Engineer: Which surface does this nanobody cover on its target, a DUF3253 domain-containing protein from Devosiaceae?
The target sequence is MRKPNQTERNALAMVKRCGGSYCPSQDACAEPFIMDTLNGLVRKKYLSVSAEDGAPPMFKLTAYGEREAVNG
The starting nanobody is QVQLVESGGGSVQAGGSLRLSCAASGSVSSIDYMGWFRQAPGKEREGVAALRTDDGSTYYANSVKGRFTVSLDNAKNTVYLQMNSLKPEDTALYYCAAIVFGPGSYRKYKVHSYWGQGTQVTVSA

Predicted structure:
């Protein structure tokens, strides 16, 4: 698992400031651009993603992401 | 706390080229993405092209791939949109956007988007 680059660390810090969960649809204009960074963090296991039927996706810090957000 | 100033819009015949510019000022070191949206009359605003500032990764809408190129001059904090092979369907108000993950003065929960006032591009047949 690779260390996050600076943009990914910025995104993790943002999710931490949001209380550990972030829904990109609340930032609809930015959403199409930032999904690449968020999905990359899911692949690296710093985030998890869930979507209930009919609800927009929610990104959450994992335990690994929590440690990296503090370090970053 | 990012200010964006667009320029380079205008009228051109189909098949022509234009280059849009967007100069960023203020907290420019915090910008994570810079890019372009457009809105044509009667249509929703759509993302056109964007660039991630740390590694230069790009995004393009399918309708503009191969014709438009986004680029960044880090020394000038300026993003460009080179538009080639323009079509009447590209007629729209083009907006520059900057996207920031980092904190603003009063923001705690979300990504911040900053917008220019828009520059008109008109492509005549």

Analyst: It covers a mostly helical face, with hydrophobic Met14, Phe33 and Ile34 alongside charged Arg17 and Asp27. Numbering is sequential along each chain, without an antibody scheme. All structures and binding outcomes here are model predictions, not experimental measurements.

Engineer: What does glycine 102 to aspartate do in CDR3?

Analyst: Predicted affinity is higher. Glycine only grazes the target's Arg17, whereas aspartate forms a salt bridge with it and rests against target Asn10. That charge pairing plausibly helps, though binder Lys110 also gains a bridge to target Asp27. This design becomes the reference.

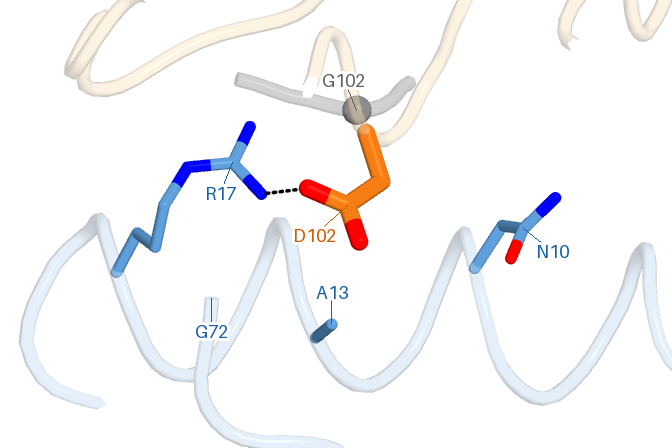
Glycine 102 to aspartate near target Asn10, Ala13 and Arg17, with the old side chain gray, the new one orange and target residues blue. Each close-up shows one of several predicted models, with close polar atoms joined by dashes; the text follows the consensus of the predictions, so the two can differ.

Engineer: And lysine 110 to glycine, in the same loop?

Analyst: It is predicted to bind far better. The bridge to Asp27 goes, but the glycine backbone hydrogen-bonds to target Arg17, and binder Tyr109 gains contacts with target Tyr22, Cys23 and Gln26. Removing the side chain probably lets the loop settle closer. The reference now carries Asp102 and Gly110.

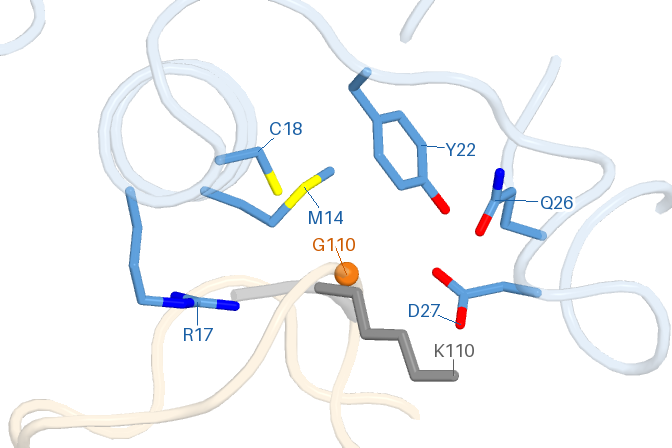
Lysine 110 to glycine near target Arg17, Tyr22 and Asp27.

Engineer: What about proline 103 to arginine, also in CDR3?

Analyst: Predicted affinity is far lower. Proline lightly touches target Arg17, while the arginine design has no reliable docking position. Lost loop rigidity or charge repulsion could be responsible, but no contacts establish either.

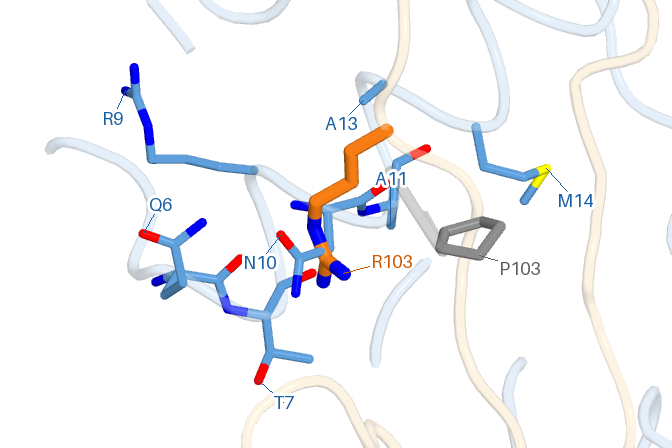
Proline 103 to arginine near target Arg9, Asn10 and Ala13, with the variant laid onto the reference pose.

Engineer: How does tyrosine 59 to isoleucine fare in CDR2?

Analyst: Predicted affinity is about the same. Tyrosine lies against target Pro32 and Phe33, and isoleucine keeps only Phe33, suggesting that the Pro32 contact is dispensable. The reference retains tyrosine.

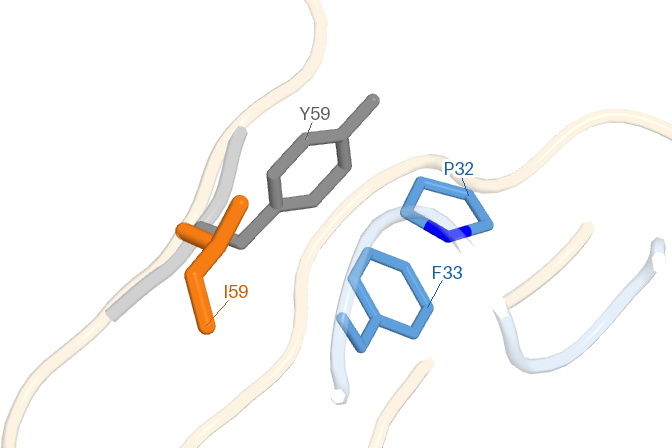
Tyrosine 59 to isoleucine beside target Pro32 and Phe33.

Engineer: And arginine 52 to threonine, in that loop?

Analyst: The design is predicted to bind worse. Arginine lies along target Thr7, forms a salt bridge with Asp36 and hydrogen-bonds to Thr37. Threonine merely brushes Thr7, apparently lacking the reach and charge for the rest.

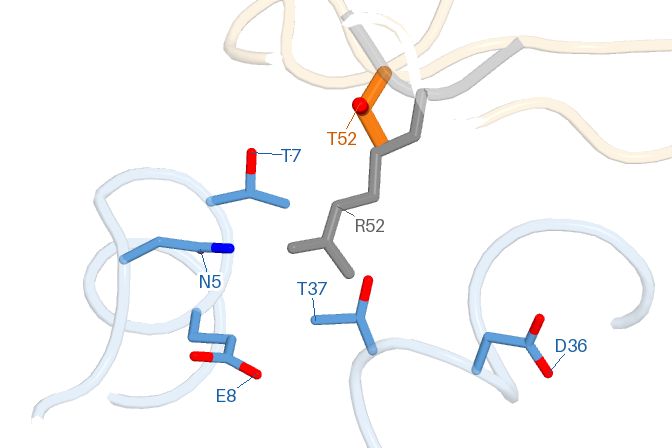
Arginine 52 to threonine near target Thr7, Asp36 and Thr37.

Engineer: What happens with proline 103 to tyrosine?

Analyst: Predicted affinity is lower. Tyrosine makes more contacts than proline, touching target Ala13 and hydrogen-bonding to Asn10 and, through its backbone, Arg17. However, binder Lys108 loses its backbone bond to Arg17, and binder Asp102 leaves Ala13. Both replacements of proline suggest that it holds a useful loop shape.

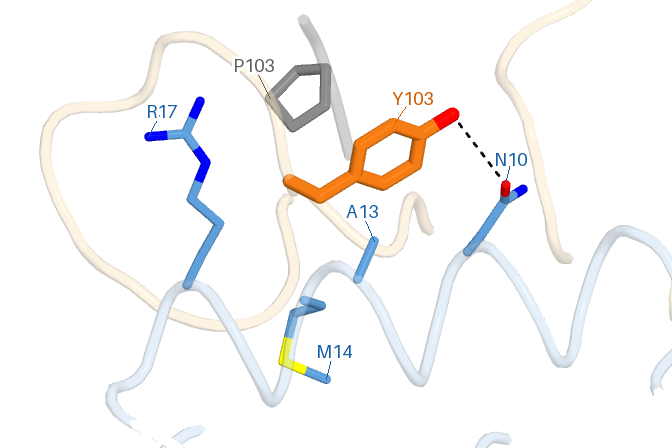
Proline 103 to tyrosine near target Asn10, Ala13 and Arg17, with the old binder laid onto the new pose.

Engineer: What about glycine 110 to arginine?

Analyst: It is predicted to bind worse. Arginine bridges to target Asp27 and touches Cys18, Tyr22 and Gln26, but the backbone bond to Arg17 disappears and binder Tyr109 loses Cys18. As with lysine, the salt bridge seems not to repay the room the side chain takes.

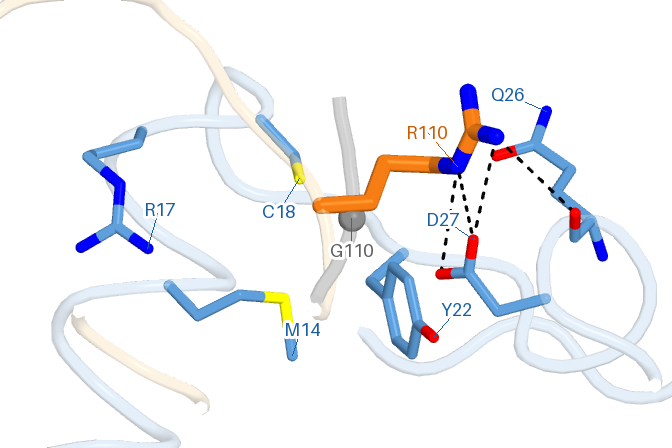
Glycine 110 to arginine near target Cys18, Tyr22, Gln26 and Asp27.

Engineer: Does arginine 107 to glutamate, in CDR3, change anything?

Analyst: Predicted affinity is essentially unchanged. Arginine only skims target Arg17 and glutamate makes no lasting contact, so this position seems too peripheral for charge to matter. The reference stands.

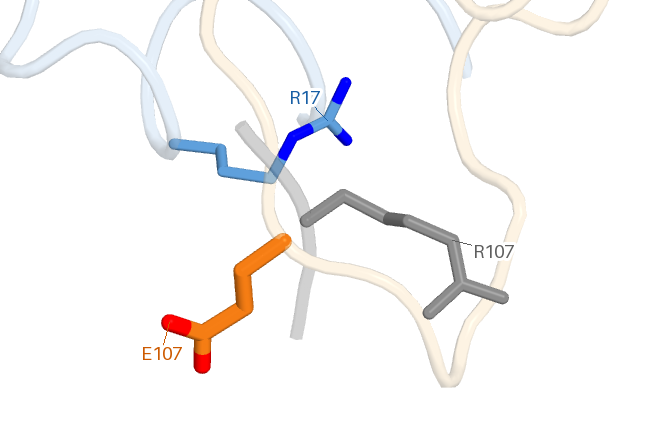
Arginine 107 to glutamate near target Arg17.

Engineer: And next door, lysine 108 to arginine?

Analyst: The design is predicted to bind about as well. Both residues hydrogen-bond to target Arg17 through the backbone, which this replacement preserves. Lysine stays.

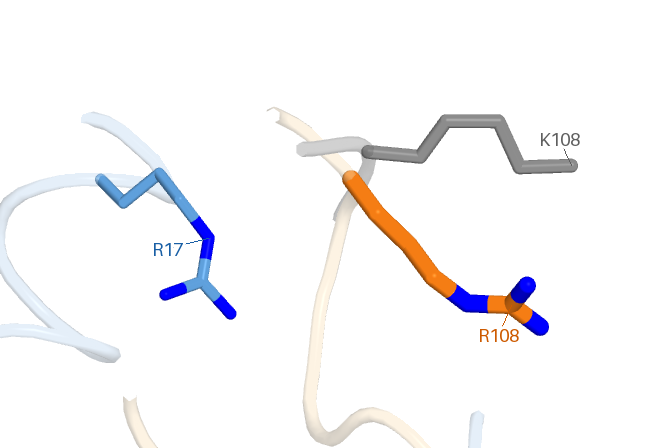
Lysine 108 to arginine near target Arg17.

Engineer: How does glycine 110 to valine do?

Analyst: Predicted affinity is far lower. Glycine bonds to target Arg17 through its backbone, whereas with valine the model finds no dependable arrangement. Given the lysine and arginine results, this spot probably needs glycine's smallness or flexibility, and branching near the backbone may suit it especially badly.

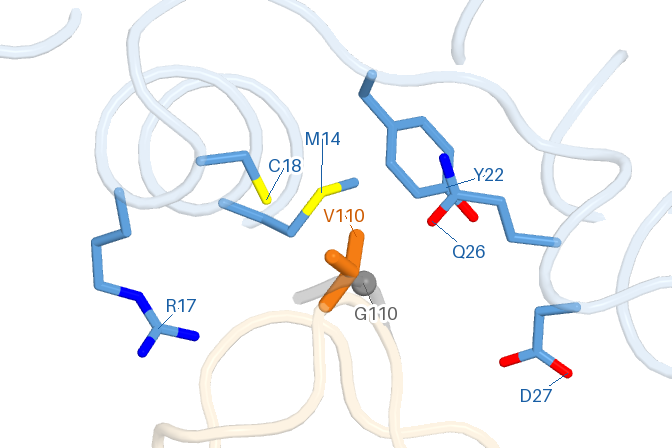
Glycine 110 to valine near target Met14, Arg17 and Cys18.

Engineer: What of alanine 50 to glutamate, in CDR2?

Analyst: It is predicted to bind far worse. Alanine sits against target Phe33, and the glutamate design cannot be placed with confidence. A larger, charged group is probably hard to bury against that ring.

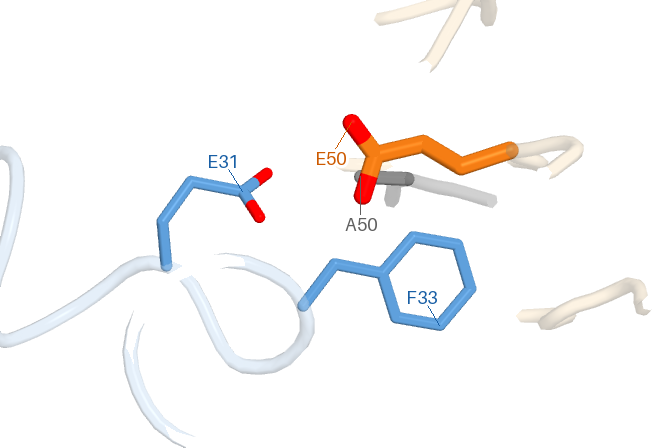
Alanine 50 to glutamate near target Glu31 and Phe33.

Engineer: And serine 57 to glycine, further along CDR2?

Analyst: Predicted affinity hardly moves. Serine's faint contact with target Asp36 vanishes, apparently at little cost. The reference keeps serine.

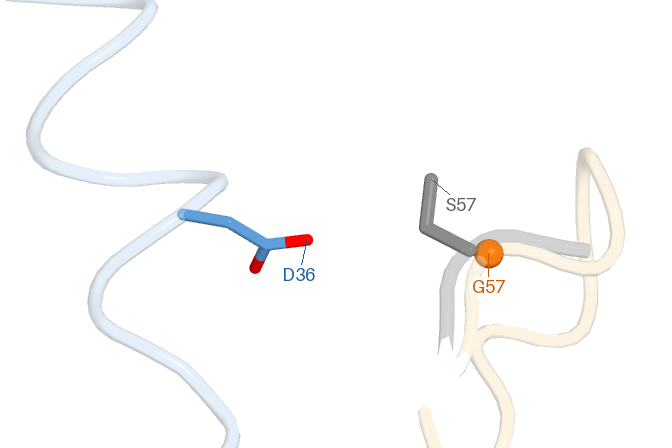
Serine 57 to glycine near target Asp36.

Engineer: What does tyrosine 106 to serine do in CDR3?

Analyst: The design is predicted to bind better. Tyrosine has no consistent target contact, while serine nestles against target Arg17, perhaps because a smaller residue can approach more closely. Binder Asp54 loses some contact with target Thr7, but the reference takes on Ser106.

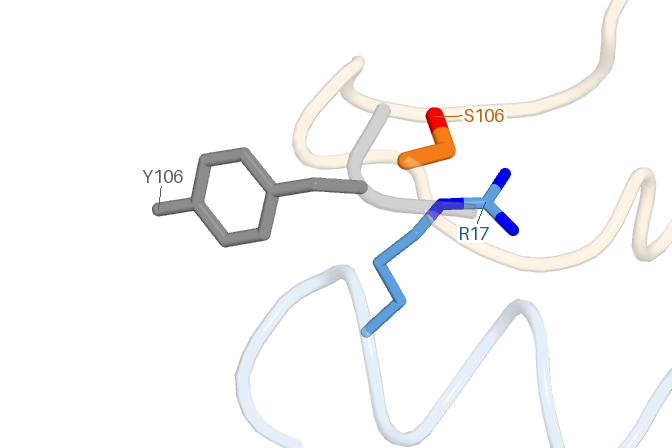
Tyrosine 106 to serine beside target Arg17.

Engineer: With Ser106 present, what about proline 103 to arginine?

Analyst: Predicted affinity is again far lower. The nanobody shifts, and instead of proline grazing target Arg17, arginine meets target Gly54 and Ala55, bonding backbone to backbone with Gly54. Binder Phe101 loses its contacts with target Thr7 and Arg17, so the new interactions seem to come at the original interface's expense.

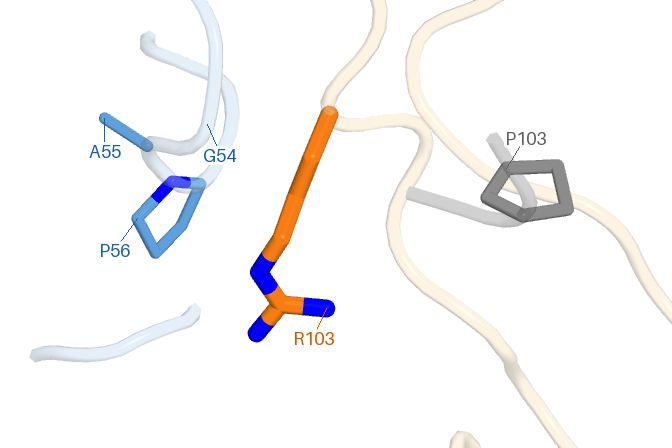
Proline 103 to arginine near target Gly54, Ala55 and Pro56, with the old binder laid onto the new pose.

Engineer: And serine 113 to valine, late in CDR3?

Analyst: Predicted affinity is about level. Serine makes no stable contact and valine only just reaches target Ala30, probably too little to matter. Serine remains.

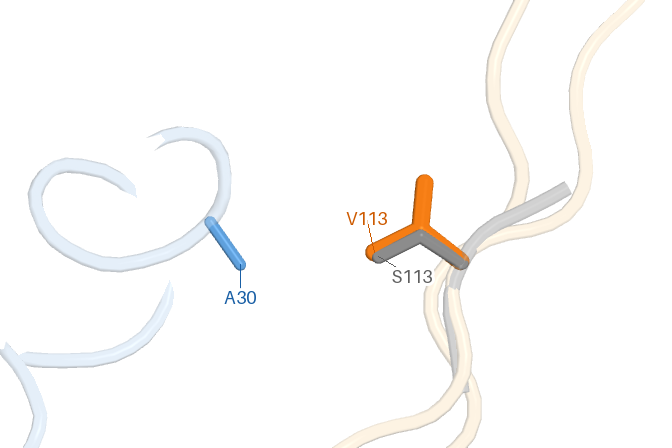
Serine 113 to valine near target Ala30.

Engineer: How does arginine 52 to threonine fare on this reference?

Analyst: Once more it is predicted to bind worse. The links to target Asp36 and Thr37 go, Thr7 is hardly touched, and binder Asp54 loses its hydrogen bond to target Asn5. The repeated result supports a need for arginine's reach and charge.

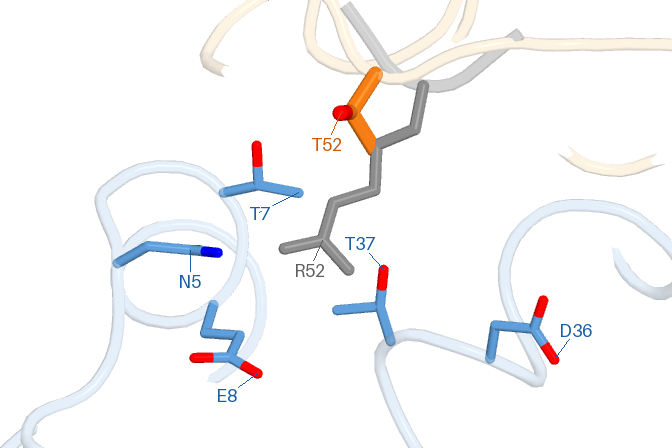
Arginine 52 to threonine near target Asn5, Thr7, Asp36 and Thr37.

Engineer: Which design comes out best overall?

Analyst: The one combining glycine 102 to aspartate, lysine 110 to glycine and tyrosine 106 to serine. It is predicted to bind far better than the start, with a confidently modelled interface.
Its sequence is QVQLVESGGGSVQAGGSLRLSCAASGSVSSIDYMGWFRQAPGKEREGVAALRTDDGSTYYANSVKGRFTVSLDNAKNTVYLQMNSLKPEDTALYYCAAIVFDPGSSRKYGVHSYWGQGTQVTVSA

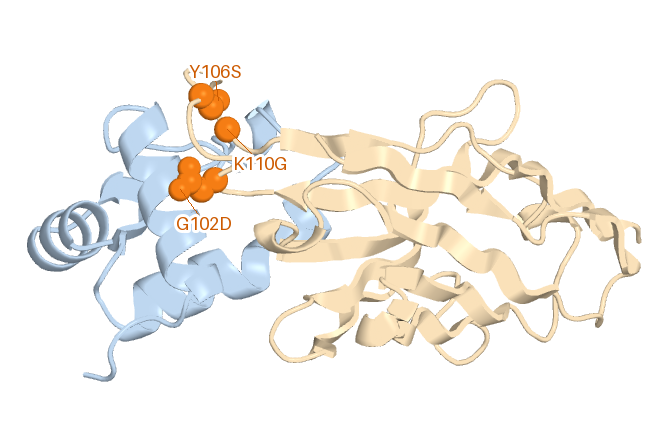
The final complex, with the target pale blue, the binder pale orange and side chains that differ from the start as orange spheres.

Engineer: So what does this target want from a binder?

Analyst: The predictions favor hydrophobic cover for target Phe33, supplied by binder Tyr33, Phe37, Ile99, a small Ala50, and tyrosine or isoleucine at 59. Binder Phe101 spans target Met14 and Ile34, and Tyr109 lies against Cys18 and Tyr22, although neither is tested by replacement.

They also favor a long, positive Arg52 facing target Asp36 and an acidic Asp102 facing target Arg17. That arginine also meets a small Ser106 and the CDR3 backbone, in a loop that does best with Pro103 and Gly110. Binder positions 57, 107, 108 and 113 tolerate the replacements tried. The predictions argue against a charged group at 50, a short residue at 52, bulk at 103 and a side chain at 110, even one that offers a salt bridge.